# Designing a minibinder against Pam3 gp18

Our target was the cyanophage baseplate Pam3 plug gp18 domain-containing protein.

Target sequence: MLMTTTHFLDIIGNDGSGIYDLEPTSAGRQSISIQIAGYTYQVDLRFNTIGQLWQATVTDVSSNNVLCSSYALQYGRVAFGGWDTRIALIVSDKSSSRIGPMTADDMGGRCSVFIVDKTAYPSVWPSVKA

Starting binder sequence: SERDKKIKKLFALLKILKDKVKKAEPAVEKLMKLLEKVDEGDEEAEKKFKELAKKSLEKAKKEDSKKAKLAVQMLKIILNAINN

In silico complex, binder last:
Amino acid sequence: MLMTTTHFLDIIGNDGSGIYDLEPTSAGRQSISIQIAGYTYQVDLRFNTIGQLWQATVTDVSSNNVLCSSYALQYGRVAFGGWDTRIALIVSDKSSSRIGPMTADDMGGRCSVFIVDKTAYPSVWPSVKA
Amino acid sequence: SERDKKIKKLFALLKILKDKVKKAEPAVEKLMKLLEKVDEGDEEAEKKFKELAKKSLEKAKKEDSKKAKLAVQMLKIILNAINN
């Protein structure tokens, strides 16, 4: 359980949507770094075996500011959508109706985690902080 | 696969639209159900997805509100993604 995988994602080829696939693996602990509009974010994903759910910790590396710690990932919800952070997270699967916490077997296969640049959607998030 | 990544992205976009534009929820639910069939290789579902997304886009363009503008923005991105 000590294996942490690290990915650095290149955002070249972005279609202007402001939403980026973190392409997580199935590893129970992993760290993914991504640069969005000059800001570098580290997303740490951890499966909590006691709670039986995935948790995310997001750090703005440039400012060494932790934006969230151990936030439970849920299907059908935009994590941090109501916060004033520059980014949000969303669990994406291939299902119209799935809700609830993201389970152990879903990560890296059927499901993925996307990071959203809120500044790409100014009609919804008119005031944003990183 | 690239197709798999595209479909996951489309679901993510639709879920954002559903979360942020409650009036869009019925259309988004239909789009997501069609997308499930597109994932299975159903060519008729893909045609219906594109038709419904275009119809929803034109309907949203007729409204003058911040949420309608978000819906227009997102539906354009969704249509671009499914067509490419």
């Amino acid at each position: 359980m000590l294996m942490t995988t690290t990915h650095f994602l290149d955002i070249i080829g972005n279609d202007g949507s402001g939403i980026y696939d973190l392409e997580p693996t199935s590893a129970g602990r992993q760290s993914i770094s991504i640069q969005i509009a000059g800001y570098t974010y580290q997303v740490d994903l951890r499966f909590n075996t006691i709670g039986q759910l995935w948790q995310a910790t997001v750090t703005d590396v440039s400012s060494n500011n932790v934006l969230c710690s151990s936030y439970a990932l849920q299907y059908g919800r935009v994590a941090f959508g109501g916060w004033d952070t520059r980014i949000a997270l969303i669990v994406s699967d291939k299902s119209s109706s799935r809700i609830g916490p993201m389970t152990a077997d879903d990560m890296g296969g059927r499901c993925s985690v996307f990071i959203v640049d809120k500044t790409a959607y100014p009609s919804v998030w008119p005031s944003v902080k990183a | 696969s690239e197709r798999d990544k595209k479909i996951k992205k489309l679901f993510a976009l639709l879920k954002i639209l559903k979360d942020k534009v409650k009036k869009a929820e019925p259309a988004v639910e239909k789009l997501m159900k069609l997308l499930e069939k597109v994932d299975e290789g159903d060519e008729e579902a893909e045609k219906k997805f594109k038709e419904l997304a275009k119809k929803s886009l034109e309907k949203a363009k007729k409204e003058d509100s911040k949420k309608a503008k978000l819906a227009v923005q997102m539906l354009k991105i969704i249509l671009n993604a499914i067509n490419n």

Every structure and binding effect I describe was inferred by computation, and none was observed in an experiment.

## Along the binder's contact helices

Let's begin with I7K/I16A. The binder's I7 rested against target K94, while I16 grazed a hydrophobic patch of target I19, V78, I90 and V116. Once the pair was introduced, the binder was predicted to bind far more weakly than the starting design. No reliable pose emerged, so I can't describe new contacts or divide the blame.

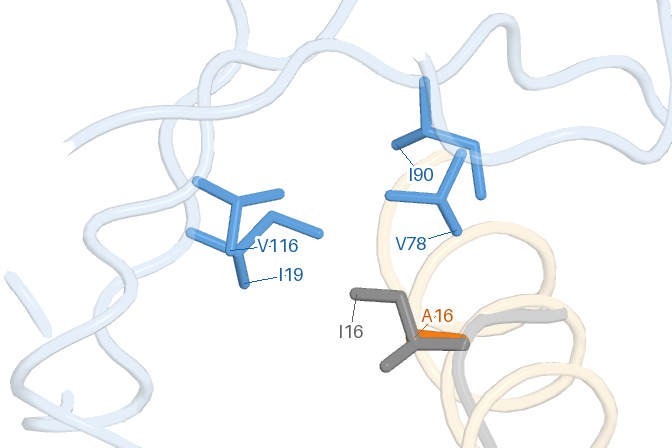
I16A laid onto the earlier pose near target I19, V78, I90 and V116, with the old side chain gray, the new one orange and target residues blue. In every panel, a dashed line is a polar contact in that particular model; the text goes by what most predictions agree on, which may be fewer bonds.

Next came E36F/Q73L. The binder's E36 touched target S95 and hydrogen-bonded to S96, and its Q73 bonded to the backbone of target A120. My guess, from the prediction, was that the pair weakened binding. This complex was also uncertain, though neither replacement side chain could have kept those hydrogen bonds.

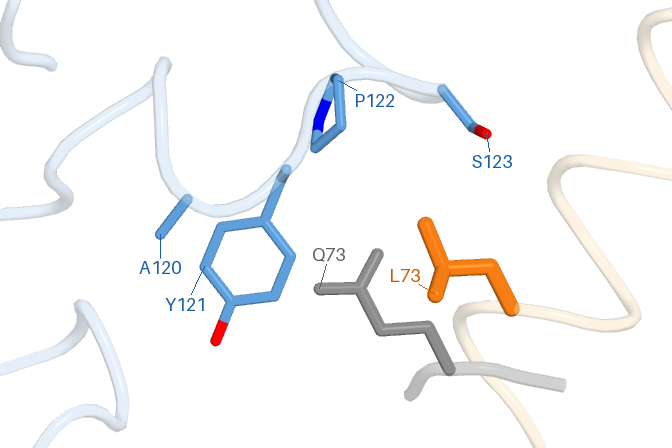
Q73L beside target A120, Y121, P122 and S123.

M74R replaced a helix 4 methionine that lay against target Y121. The modeling suggested that this greatly loosened binding relative to the start. Without a dependable pose, I can only suspect that a charge suited this aromatic contact poorly.

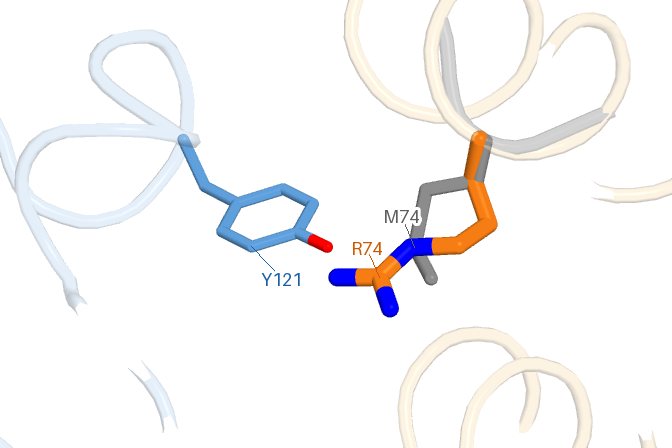
M74R laid onto the earlier pose, beside target Y121.

On helix 1, K15I replaced a lysine that formed a salt bridge with target D93. With K15I, predicted binding came out far stronger, and this mutant became the best design so far. The isoleucine nestled against target G76, R77 and I90, and binder I16 also settled onto I90. Burying a nonpolar side chain here was probably worth more than the salt bridge, whose charges had to compete with water.

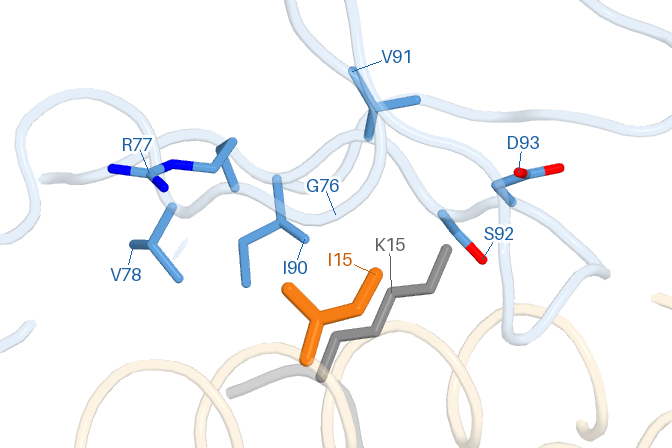
K15I among target G76, R77, I90 and D93.

## Around the target's K94 loop

On that new background, E36T shortened the glutamate that reached target S95 and S96. Were the binder to take it on, the expected result would be a loss of binding. Threonine bonded to the backbone of target K94 instead, and binder K8 lost its backbone hydrogen bond to target S92. In this background, that may have been a poor exchange.

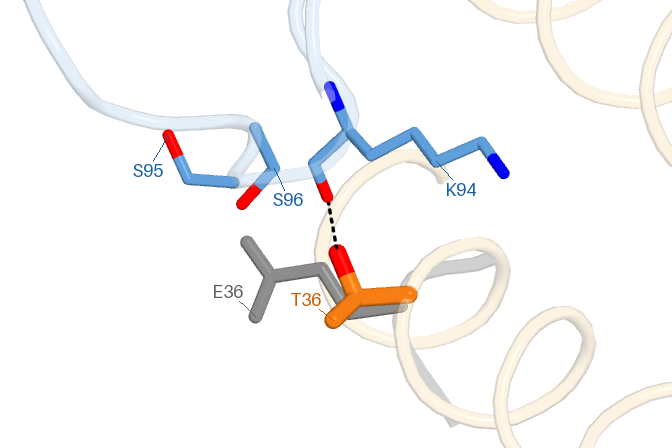
E36T beside target K94, S95 and S96.

K33Y/Q73N changed a lysine that skimmed target S96 and a glutamine that now touched target Y121 and hydrogen-bonded to S123. Once both were in, the design became a weaker binder in the model. Binder Y33 stayed peripheral, while N73 hardly reached target S123. The shorter amide was a plausible cause, but it was never tried alone.

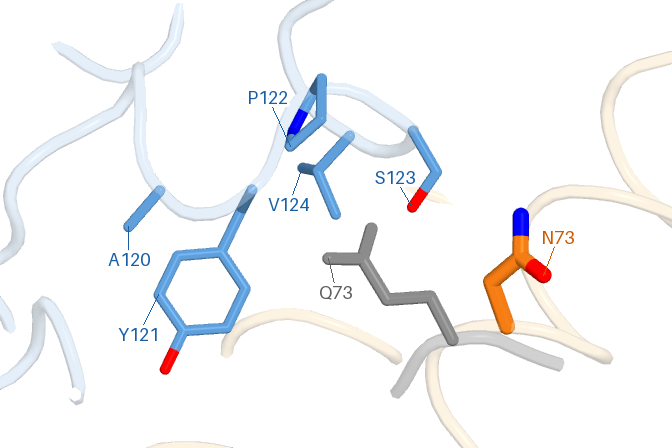
Q73N near target A120, Y121 and S123.

E36Y returned to the glutamate facing target S95 and S96. My reading of the calculation was that it weakened binding severely. Tyrosine only brushed target K94 and kept none of the serine contacts, so a bulky ring probably fitted this polar loop badly.

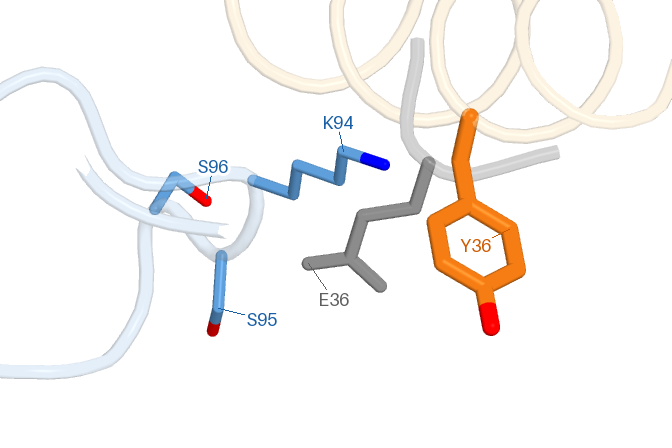
E36Y beside target K94, S95 and S96.

F11Y added a hydroxyl to a ring lying against target D93 and K94. The modeled complex suggested looser binding than for the best design so far. Tyrosine kept both contacts and even bonded to the target K94 backbone, but binder K20, E36 and Q73 each lost an interaction. Accommodating the larger ring system may have shifted the binder.

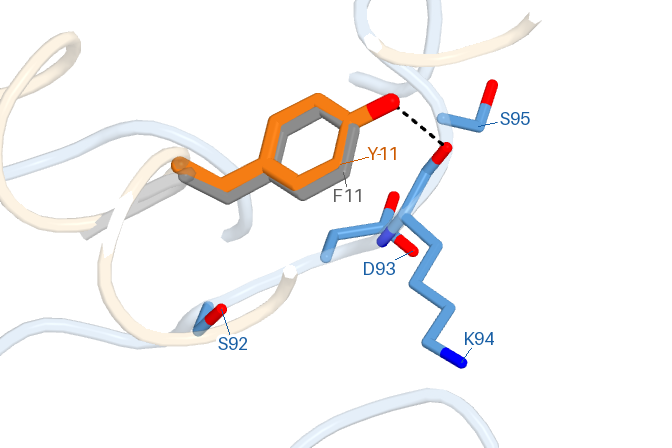
F11Y near target S92, D93, K94 and S95.

## The hydrophobic patch and its rim

Now consider I16L/I77H. The binder's I16 touched target I90 and W125, and its I77 touched target Y121. With both mutations, computed binding came out stronger, and they were carried forward alongside K15I. Leucine met target I90 and Y121, histidine met target S17, and binder K9 regained a salt bridge to target D15. Perhaps a reshaped hydrophobe and a more polar rim seated the binder better, but neither mutation can claim the credit alone.

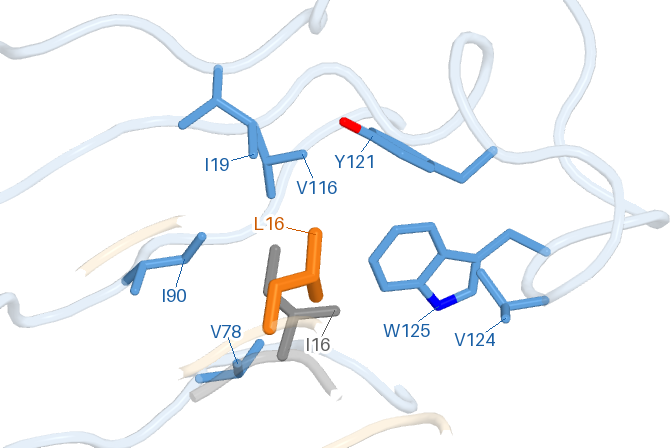
I16L among target I19, V78, I90, Y121 and W125.

L13M replaced a leucine resting on target I19. Were the binder to adopt it, the predicted result would be improved binding, so it joined the best design so far. Methionine itself made only glancing contact with target D15, S17 and I19. However, binder K9 now leaned on target I19, and binder A12 on target I90. The flexible, unbranched chain may have let its neighbors settle.

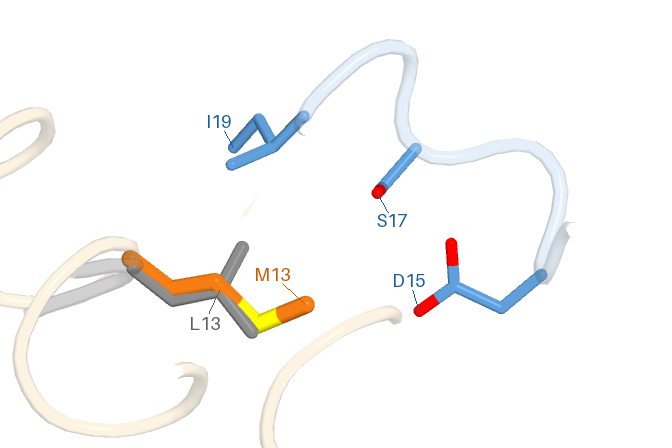
L13M near target D15, S17 and I19.

L70H changed a leucine that contacted target Y121 and V124 and bonded through its backbone to S123. Once it was introduced, the modeled binder was neither appreciably tighter nor weaker, and leucine stayed. Histidine still lay against target Y121 and V124, which may explain the tolerance.

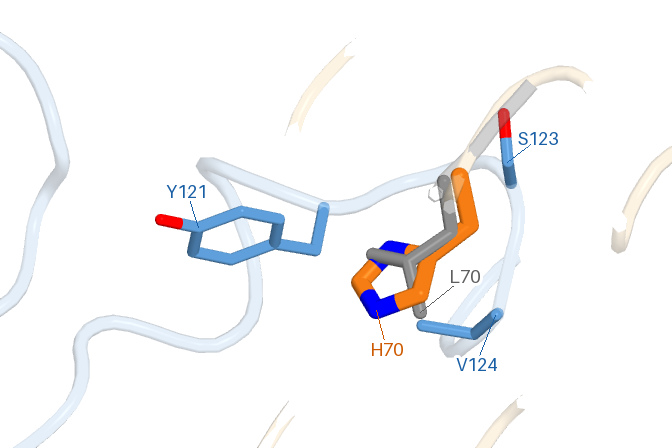
L70H beside target Y121, S123 and V124.

I15R/K66N altered the isoleucine lying on target G76, R77, I90 and S92, and a lysine touching target S123. With this pair, predicted binding came out weaker than for the best design so far. Binder N66 preserved the lysine's contacts. Arginine formed a salt bridge with target D93, but binder positions 12, 15 and 16 all lost their packing on target I90. I suspect the arginine, given what we saw with lysine there, although this mutant didn't isolate it.

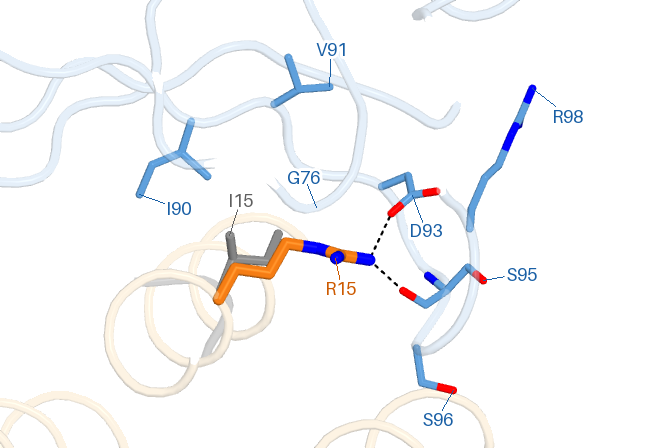
I15R among target G76, I90, D93 and S95.

## Charged and polar edges

M13H/D39Q replaced the methionine lightly touching target D15, S17 and I19, and an aspartate paired with target K94. The modeled complex suggested that binding loosened greatly. Histidine pressed on target I19, which binder K9 no longer held, and glutamine traded the salt bridge for a hydrogen bond to the target K94 backbone. Crowding, the lost charge or both could have been responsible.

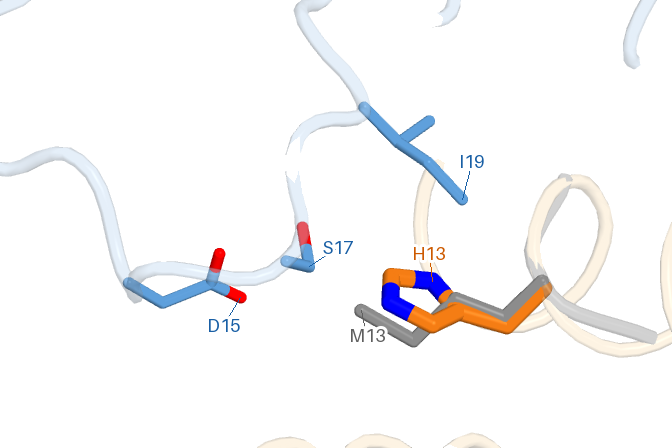
M13H near target D15, S17 and I19.

K9V removed a lysine that paired with target D15, bonded to the I19 backbone and lay along I19 and F114. With valine, computed binding came out weaker. Only the contact with target F114 survived at this position, suggesting that both lysine's charge and its long carbon chain were useful.

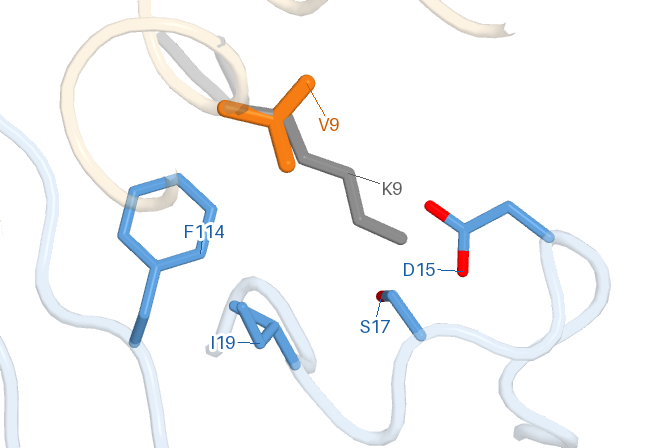
K9V near target D15, S17, I19 and F114.

M32E put a charge where methionine rested on target S96. Were the binder to take it on, we would expect essentially no change in binding, and methionine was retained. Glutamate made the same contact, so this spot seemed undemanding.

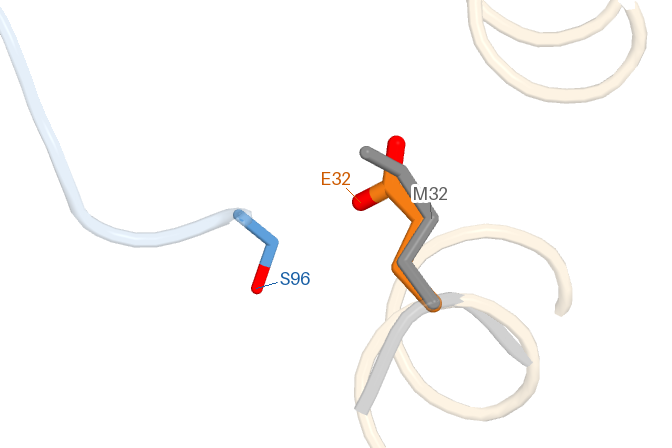
M32E beside target S96.

I7V/E36V trimmed the isoleucine against target K94 and the glutamate bonded to target S96. Once both were introduced, predicted binding was about as tight as before, and neither was kept. Both valines merely skimmed the loop. The contacts don't explain why this was tolerated when other changes at binder position 36 were not, though the background and partner mutation differed.

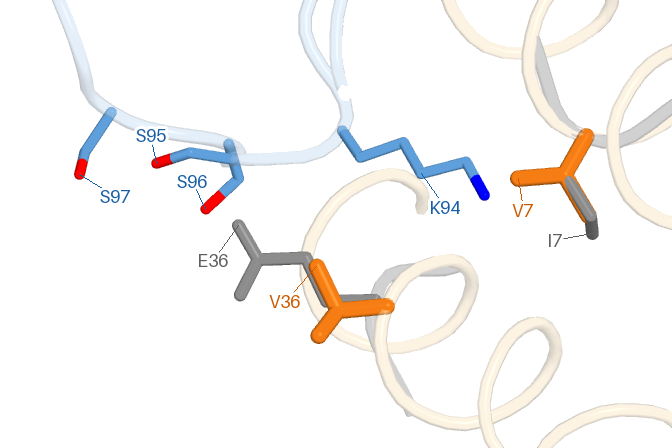
I7V/E36V along target K94, S95, S96 and S97.

F11Q replaced the ring leaning on target K94. My guess, following the model, was that it left binding about unchanged, and phenylalanine stayed. Glutamine hydrogen-bonded to the backbone of target D93 and K94, perhaps making up for the lost packing.

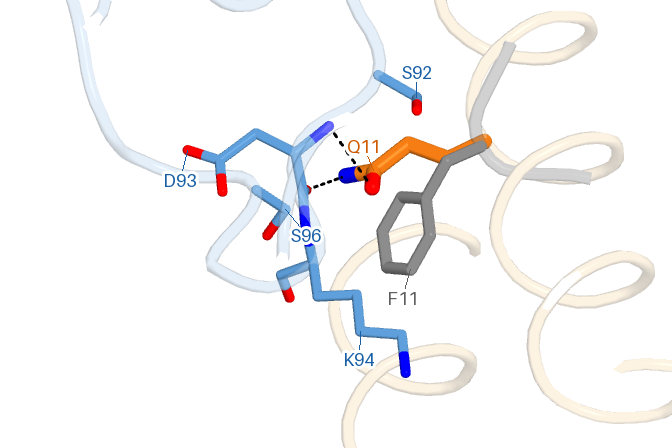
F11Q near target S92, D93, K94 and S96.

## The interface as a whole

The best design overall carried L13M/K15I/I16L/I77H. It was predicted to bind far better than the start, with a confidently modeled interface.

Final binder sequence: SERDKKIKKLFAMLILLKDKVKKAEPAVEKLMKLLEKVDEGDEEAEKKFKELAKKSLEKAKKEDSKKAKLAVQMLKHILNAINN

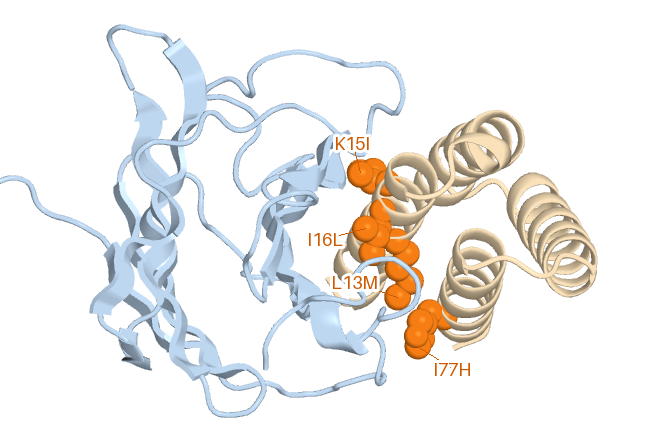
The final complex, with the target pale blue, the binder pale orange and side chains that differ from the start as orange spheres.

So what did this target want? Above all, the predictions favored nonpolar packing from helix 1 around target I90, with isoleucine at binder position 15, supported by A12 and L16, and a flexible methionine at 13. On helix 4, they favored M74 against target Y121 and a glutamine at 73 long enough to hydrogen-bond. Binder H77 was tested only together with L16.

At the edges, the favored designs matched charges, pairing binder K9 with target D15 and binder D39 with target K94. Glutamate remained a sound choice at binder position 36, though it was not indispensable. The binder also tolerated glutamine at 11, glutamate at 32 and histidine at 70.

The predictions argued against a positive charge at binder position 15 or 74, an aromatic ring at 36, tyrosine at 11 and a short hydrophobe at 9. An added hydrogen bond or salt bridge did not by itself improve modeled binding when packing was lost elsewhere.